# A minibinder against a 3'-5' exonuclease

The target is a 3'-5' exonuclease from Pseudomonadota, possibly a single domain of it: MALLIIDLENTCMPEHERPADYHGQIIEIGAAWVTPNGEVLERFETFVQAENPVTEFCNELLGITQADVDGGLTFPEAMKALAEFAARHPDKTWASWGNADLNSLNHDCAHHGLESPLKNWEHRNLKKEWAKARRIKRVGMKKALEIAGIELEGPHHRALADVLNIAKLYADEERRNTPNAVPGCVTSLSIP

The starting binder is a helical miniprotein of 64 residues: QTAEEEAENYAETRILDRLTDRVDENAGDPERHRRFREYLEELVERDPRFAKDPQYQEYKRKYG

A model of the two together, with the target as the first chain:
């Protein structure tokens, strides 16, 4: 069974500059089809054009420039590309680290008069699941990696880099749920 | 469901997570560190529900 892991990055601005009706728009998509053992079967990334400017704040926070966004796909093109990527496997479950990506996808699709390519899919909130499995409060991806003792890899692919790190957390959780078997006649009853 | 789940549905925590990460990452750059701290405090002031976030609470313990 494969899982479609997605991370989105959005335009943003500091609170003191943000109009009341401001809504962050998707400017980067990262996605991967991942197995329970953490194998990345396929990967996808793109910048997405936006109506909102990429502010200096947004650049500092995300490492994304206006030129990156201007060179990206239009939002309708990006949704078509995401749909084609999603169709590469028969599974209909996607996941993100939290609910913000689900909300952003639905909001921006509605803004452009489109249906989400993932409309009828099951969505998993891995941030919630990961925290619940450990009986701790929810934490961001980087903090979760620290707690799990997993190395954070690469800022080079922002959204895709986040997806790949989330995939490591996903696979680590799947391994925690699988009892170890000791070669020979002994079965371990210890679960970490 | 829990109040935590309701808060997540009404508030976007991704920017808070990213700001707290940037504060830590820039601890060795006083100007950037201060700027990210100011952005983070503005975010929480605007939406007090973030004050209970574990990463914000850890940030306050570390730097506060």
């Amino acid at each position: 069974m494969a899982l479609l892991i997605i991370d989105l990055e959005n335009t943003c601005m500091p609170e003191h500059e943000r109009p009341a009706d401001y809504h962050g728009q998707i400017i980067e998509i990262g996605a991967a089809w991942v197995t329970p053992n953490g194998e990345v079967l396929e990967r996808f990334e793109t910048f997405v054009q936006a109506e909102n400017p990429v502010t200096e704040f947004c650049n500092e926070l995300l490492g994304i420039t206006q030129a990156d966004v201007d060179g990206g796909l239009t939002f309708p093109e990006a949704m078509k590309a995401l749909a084609e990527f999603a169709a590469r496997h028969p599974d209909k479950t996607w996941a993100s680290w939290g609910n913000a990506d689900l909300n952003s996808l639905n909001h921006d699709c509605a803004h452009h008069g489109l249906e989400s390519p993932l409309k009828n899919w099951e969505h998993r909130n891995l941030k919630k699941e990961w925290a619940k499995a450990r009986r701790i409060k929810r934490v961001g991806m980087k903090k979760a990696l620290e707690i799990a003792g997993i190395e954070l890899e690469g800022p080079h692919h922002r959204a895709l880099a986040d997806v790949l790190n989330i995939a490591k957390l996903y696979a680590d959780e799947e391994r925690r749920n699988t009892p170890n078997a000791v070669p020979g006649c002994v079965t371990s009853l210890s679960i970490p | 469901q829990t109040a935590e789940e309701e808060a997540e549905n009404y508030a976007e925590t991704r920017i808070l997570d990213r700001l707290t990460d940037r504060v830590d990452e820039n601890a060795g750059d006083p100007e950037r560190h201060r700027r990210f701290r100011e952005y983070l405090e503005e975010l929480v002031e605007r939406d007090p529900r973030f004050a209970k976030d574990p990463q914000y609470q850890e940030y306050k313990r570390k730097y506060g």

The target site centers on an acidic pocket formed by Asp7, Glu9, Asp101 and Asp162. Around it lie a hydrophobic patch (Phe57, Leu61, Leu62), a basic flank (Lys127, Arg138, Lys142, Lys143), a loop bearing His156 and His157, and a rim at Glu15 and His16. The binder lays helix 1 across the pocket, helix 2 against the patch and rim, and helix 4 along the basic flank.

All structures and binding effects described here are computed estimates, and confirming them would take experiments. Each mutant is made from, and compared with, the current lead, initially the starting binder.

## Arg14Val/Arg22Leu/Glu25Trp

With Arg14Val/Arg22Leu/Glu25Trp, computed binding goes down sharply. In the current lead, binder Arg14 pairs with target Asp101, binder Arg22 hydrogen-bonds to the backbone of target Leu61, and binder Glu25 pairs with target Lys142. The mutant cannot be placed reliably on the target. Stripping these polar links from helix 1 is a plausible cause, but the swaps cannot be judged separately.

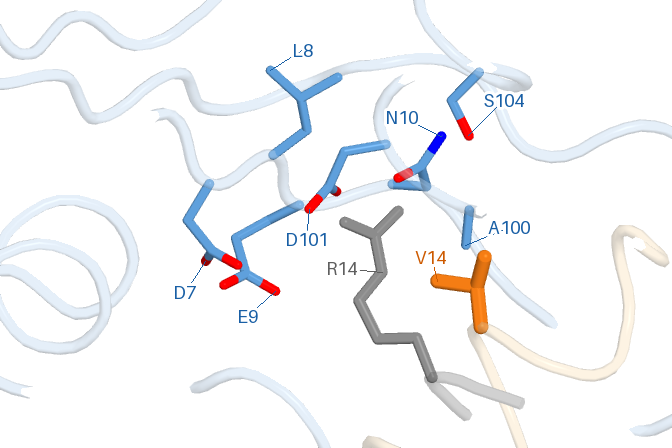
Arg14Val near target Asp7, Glu9 and Asp101, with the old side chain gray, the new one orange and target residues blue. These views use one predicted model apiece and draw its polar contacts as dashes; the text goes by what most predictions agree on, which may be fewer bonds.

## Arg14Phe/Arg46Met

Arg14Phe/Arg46Met leaves predicted affinity about level, and the current lead stays. Binder Phe14 rests against target Asn10, giving up arginine's hydrogen bonds and salt bridge in the pocket. Binder Met46 still touches target Glu15, losing its salt bridge but also a like-charge approach to target Arg18. New packing and reduced repulsion may offset the lost polar contacts.

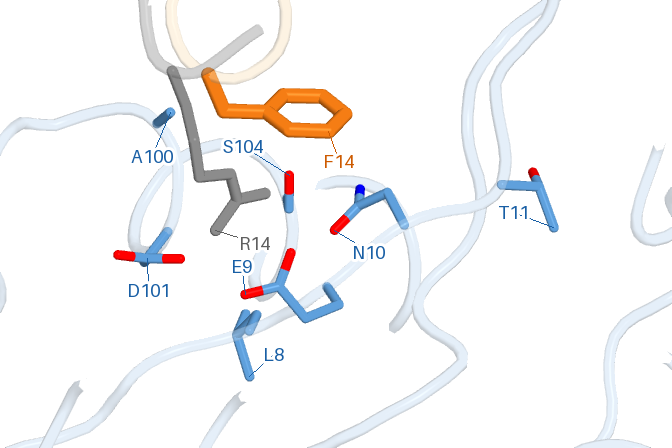
Arg14Phe beside target Glu9, Asn10 and Asp101.

## Thr13Gln/Phe36Arg/Gln55Ile

The calculation strongly disfavors Thr13Gln/Phe36Arg/Gln55Ile. Binder Gln13 only grazes target Lys127, to which threonine hydrogen-bonds. Binder Arg36 pairs with target Glu60 but abandons phenylalanine's packing against Leu61, while binder Ile55 trades a backbone hydrogen bond at target Gly140 for contact with Val139. The new contacts apparently cannot repay losses spread across the interface.

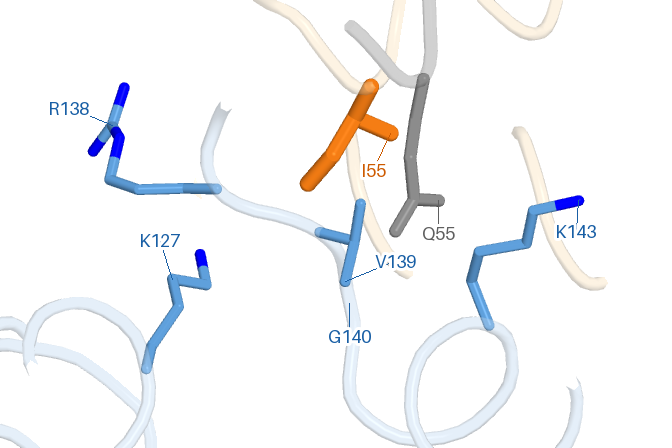
Gln55Ile beside target Val139, Gly140 and Lys143.

## Glu25Trp/Glu42Lys

Predicted affinity decreases for Glu25Trp/Glu42Lys. Binder Trp25 finds no lasting partner to replace the salt bridge with target Lys142. On helix 2, Lys42 remains against target His16, but loses glutamate's hydrogen bond to it and its contact with Glu15. From this mutant alone, either swap could be responsible.

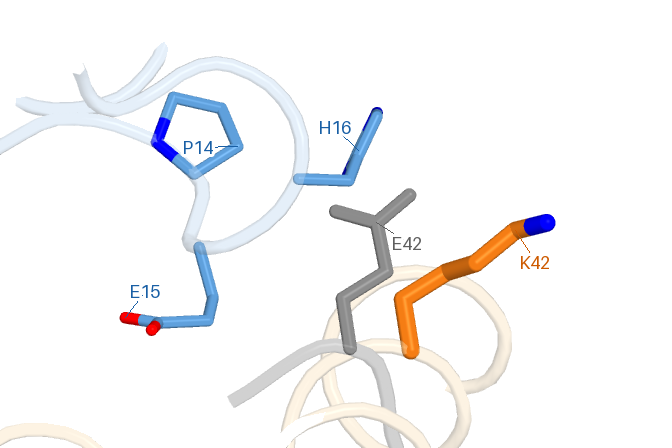
Glu42Lys at target Pro14, Glu15 and His16.

## Glu42Lys

On its own, Glu42Lys makes little difference to computed binding and is not kept. The lysine again touches target His16 without hydrogen-bonding to it, so that bond seems dispensable. The comparison points to Glu25Trp as the costly swap in the preceding pair, probably because it removes the acidic partner of target Lys142.

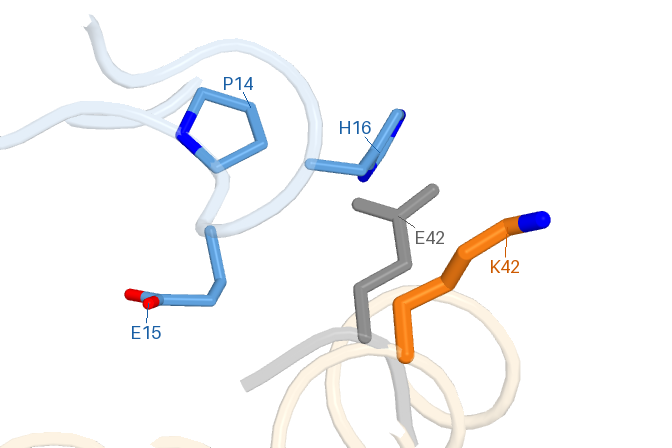
Glu42Lys with target Pro14, Glu15 and His16 alongside.

## Glu8Asp/Asp17Ser/Arg22Tyr

Computed binding holds roughly steady with Glu8Asp/Asp17Ser/Arg22Tyr, leaving the current lead in place. Binder Ser17 loses aspartate's salt bridge to target Lys127, but binder Asp8 picks up that lysine while keeping target Asn125 and Arg138. Binder Tyr22 lies against target Glu60 and Leu61 without arginine's backbone hydrogen bond. One acid may be standing in for another along the basic flank.

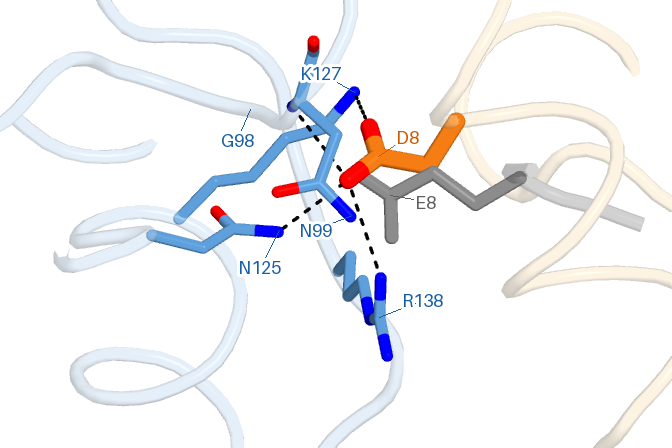
Glu8Asp among target Asn125, Lys127 and Arg138.

## Glu8Arg/Tyr39Arg/Gln55Glu

Glu8Arg/Tyr39Arg/Gln55Glu is disfavored by the calculation. Reversing the charge at binder position 8 removes its links to target Asn125 and Arg138. Binder Arg39 gains a salt bridge to target Glu60 but loses tyrosine's contact with Pro14, and helix 2 loosens around target Glu15. Binder Glu55 keeps the hydrogen bond to target Gly140, so the visible losses lie elsewhere.

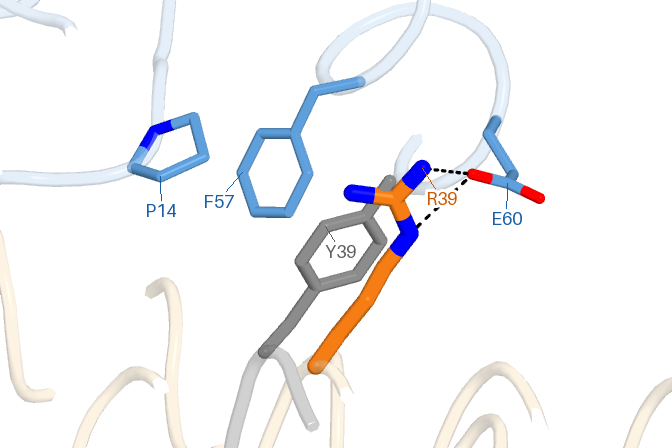
Tyr39Arg near target Pro14, Phe57 and Glu60.

## Arg18Lys

The binder swap Arg18Lys increases predicted affinity, and this mutant becomes the current lead. Arginine pairs with target Glu9 and Asp162. Lysine keeps Glu9, still lies against Leu61 and Leu62, and adds contact with His157. Binder Glu25 also gains a hydrogen bond to that histidine. The smaller cationic group may fit better between the pocket and the histidine loop, even at the price of a salt bridge.

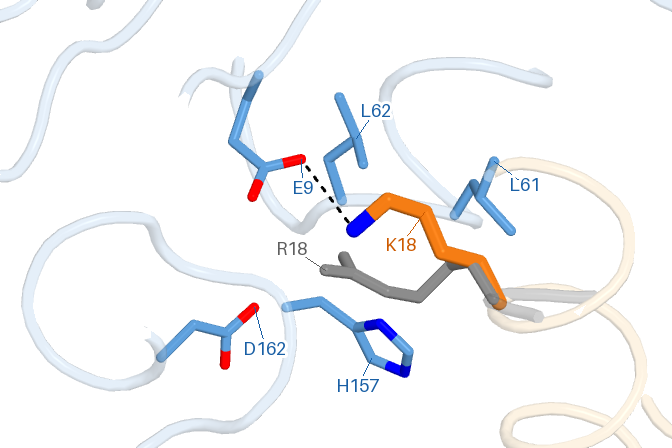
Binder Arg18Lys among target Glu9, Leu61, Leu62, His157 and Asp162.

## Tyr10Glu/Arg22Asn

Computed binding goes up with Tyr10Glu/Arg22Asn, and both swaps are carried forward. Binder Tyr10 has no stable partner, whereas glutamate hydrogen-bonds to the backbone of target Asn99 and pairs with Arg138. Binder Asn22 preserves the backbone bond to target Leu61 and adds a hydrogen bond to His157. Recruiting an idle position is an attractive explanation, although either swap may contribute.

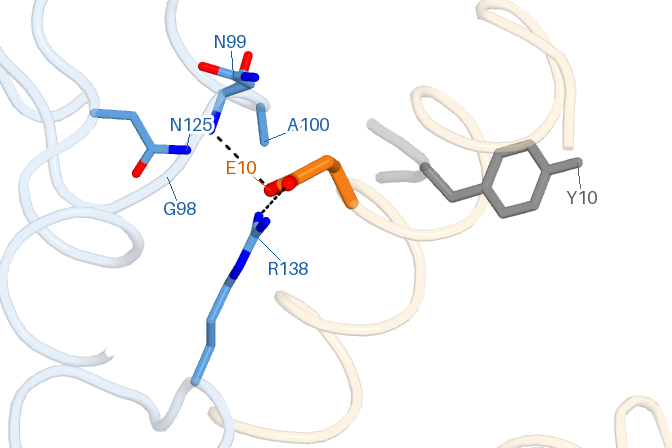
Tyr10Glu near target Asn99, Ala100 and Arg138.

## Glu10Trp

Glu10Trp sends computed binding down. The tryptophan makes no persistent contact, and glutamate's links to target Asn99 and Arg138 disappear. Binder Glu8 takes over the pairing with target Arg138, apparently without making up the loss. Since tyrosine is also idle here, the position seems to suit a hydrogen-bond acceptor like glutamate better than an aromatic ring.

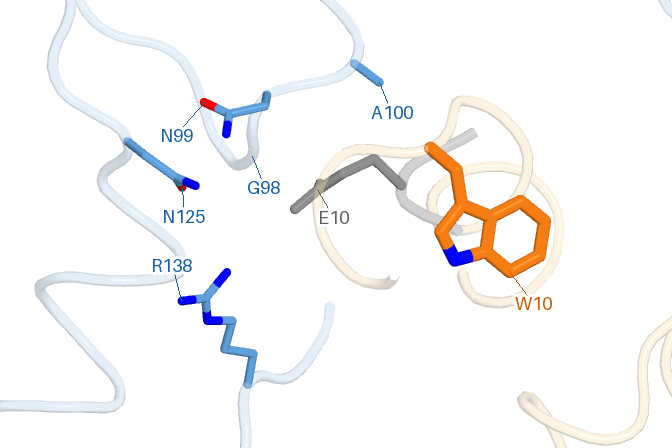
Glu10Trp near target Asn99, Asn125 and Arg138.

## Glu25Ile/Gln55Phe

For Glu25Ile/Gln55Phe, predicted affinity decreases. In the current lead, binder Glu25 engages target Lys142, His156 and His157, and binder Gln55 bonds to the backbone of target Gly140. The mutant sits differently, with its Ile25 on target Met141 and its Phe55 on target Phe57 and Leu61. The original polar contacts may help set the binder's orientation.

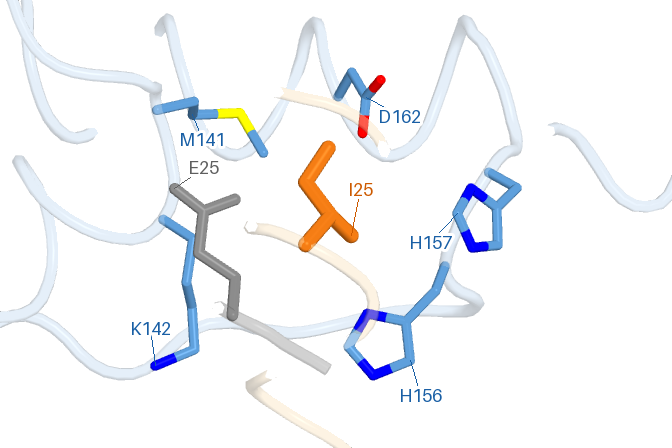
Glu25Ile near target Met141, Lys142 and His157, with the old binder laid onto the new pose.

## Arg46Lys

The calculation is essentially indifferent to Arg46Lys, which is not adopted. Both side chains rest against target Glu15. Arginine hydrogen-bonds to its backbone, while lysine forms a salt bridge with it but also approaches the positive charge of target Arg18. Gains and losses plausibly cancel on this rim of mixed charge.

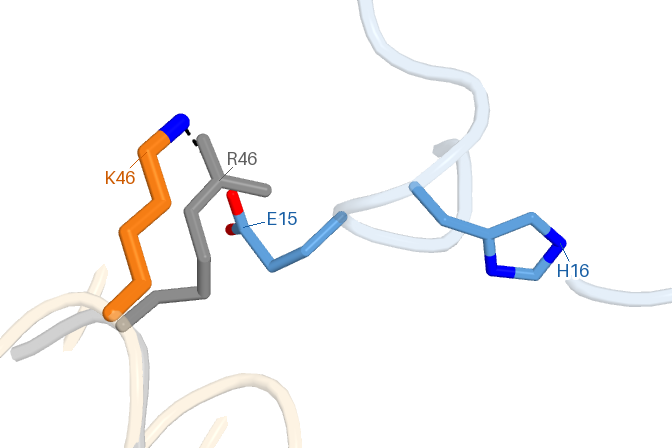
Arg46Lys beside target Glu15 and His16.

## Asp21Lys

Asp21Lys lowers predicted affinity. Binder Asp21 lies against target Lys142 and His156, and lysine retains only the Lys142 contact. Its binder neighbors Lys18 and Glu25 also lose contacts with the histidine loop. A longer, positive side chain beside a target lysine probably unsettles this part of the interface.

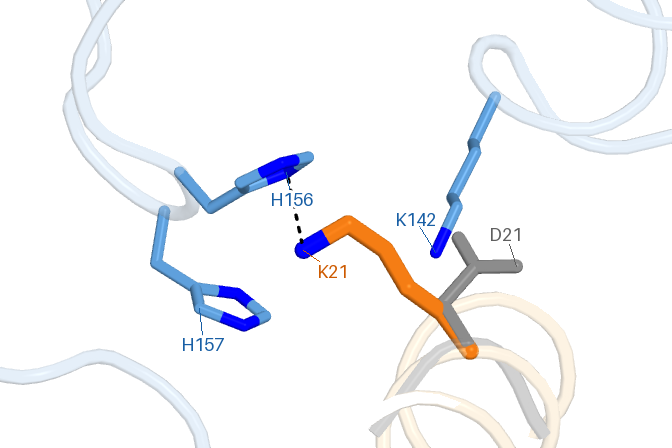
Asp21Lys beside target Lys142, His156 and His157.

## Asp53Asn

Predicted affinity is about the same after Asp53Asn, so the current lead is unchanged. Neither residue at this binder loop position makes sustained contact with the target, which probably explains why removing the charge matters so little.

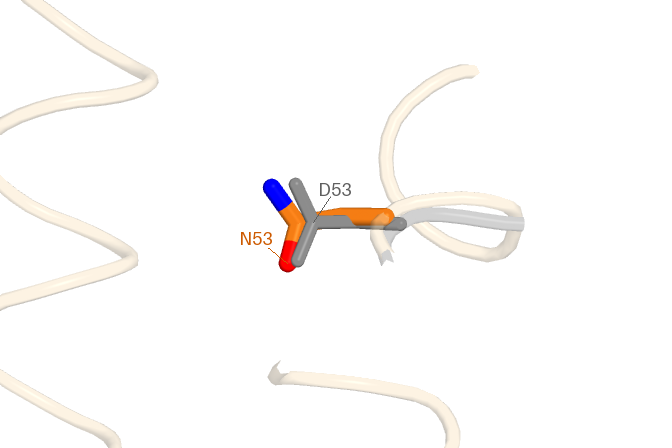
Asp53Asn, with no target residue close enough to be drawn.

## Arg14Tyr/Arg46Gly

Computed binding goes down with Arg14Tyr/Arg46Gly. In the current lead, binder Arg14 forms salt bridges with target Asp7, Glu9 and Asp101. Tyrosine hydrogen-bonds to target Glu9 and the Asn10 backbone but offers no countercharge. Binder Gly46 leaves target Glu15, as does binder Leu43. Given the earlier neutral result for Arg14Phe/Arg46Met, lost rim packing may matter alongside lost charge.

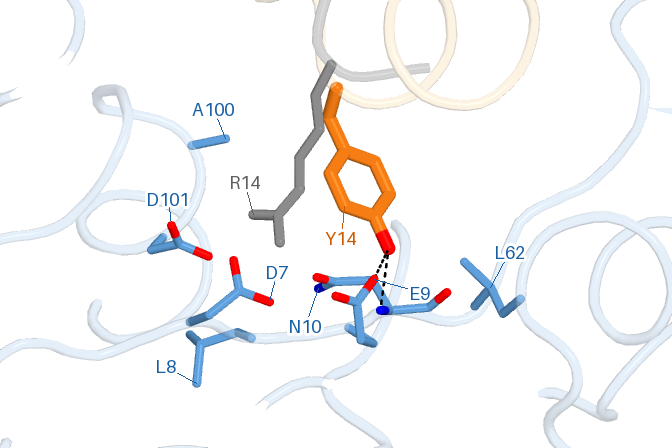
Arg14Tyr among target Asp7, Glu9, Asn10 and Asp101.

## Glu12Leu/Arg14Lys/Asn22Arg

Glu12Leu/Arg14Lys/Asn22Arg is favored by the calculation and becomes the current lead. Binder Leu12 merely brushes the rim, but removes a negative charge near target Glu15. Binder Lys14 keeps the links to target Asp7, Asp101 and the Leu8 backbone, exchanging the Glu9 salt bridge for packing against Ala100. The restored binder Arg22 lies on target Leu61 and keeps the backbone bond. Reduced repulsion and added packing could both help, and no swap can take sole credit.

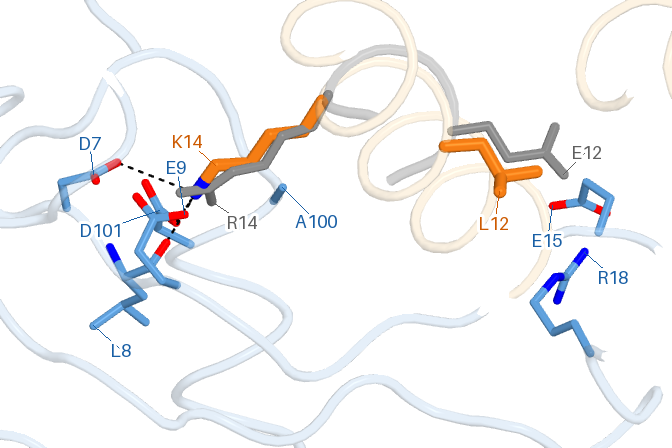
Arg14Lys and Glu12Leu with target Asp7, Glu15, Arg18, Ala100 and Asp101.

## Glu25Arg/Gln55Lys

With Glu25Arg/Gln55Lys, predicted affinity decreases. Binder position 25 loses target Lys142 and His157, and binder position 55 loses target Gly140 and Lys143. Neither new side chain settles on another partner. Both bring positive charge to the basic flank, so repulsion is a likely contributor.

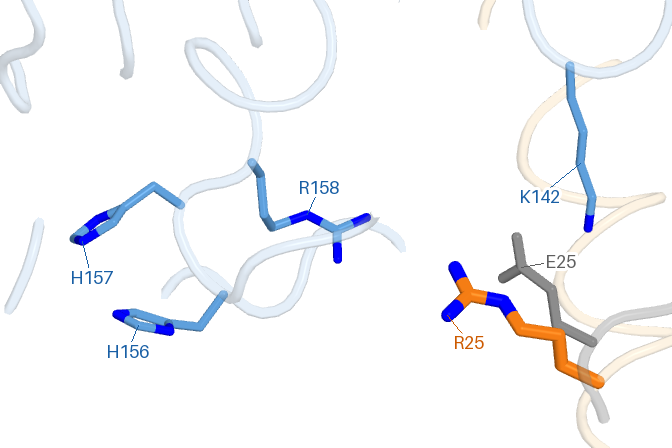
Glu25Arg near target Lys142, His156, His157 and Arg158.

## The resulting design

The best design carries Tyr10Glu/Glu12Leu/Arg14Lys/Arg18Lys, with position 22 back at its original arginine. Its computed binding is far better than that of the starting binder, and its interface is predicted with confidence.

Its sequence is: QTAEEEAENEALTKILDKLTDRVDENAGDPERHRRFREYLEELVERDPRFAKDPQYQEYKRKYG

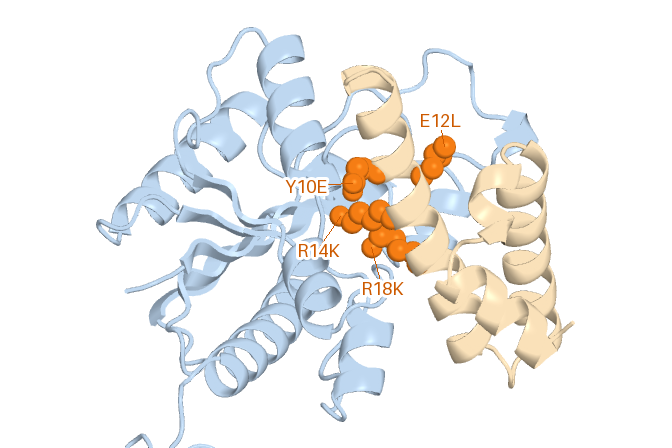
The whole final complex, with the target pale blue, the binder pale orange and side chains that differ from the start as orange spheres.

## What this target wants from a binder

The predictions favor a helix that points positive side chains into the acidic pocket and acidic ones toward the basic flank. Lysine is preferred to arginine at binder position 18. Lysine also serves at 14, although it is never tested alone and phenylalanine is tolerated there in one combination. The calculation favors binder Glu10 beside target Asn99, and binder Asp21 and Glu25 beside target Lys142 and the histidine loop.

Around this core, the favored design covers the hydrophobic patch with its Leu19, Phe36 and Tyr39, and reaches target backbone groups with its Arg22 and Gln55. It keeps position 12 uncharged near target Glu15. The evidence for these choices comes from modelled contacts and combined swaps, so it is less direct. Binder positions 42, 46 and 53 tolerate the single swaps tried.

The predictions argue against an aromatic ring at binder position 10, lysine at 21, and hydrophobic or positive side chains at 25. Every mutant that replaces binder Gln55 is also disfavored, though always in company with other swaps. An added salt bridge is no guarantee of better computed binding, especially when it comes at the expense of existing packing or backbone hydrogen bonds.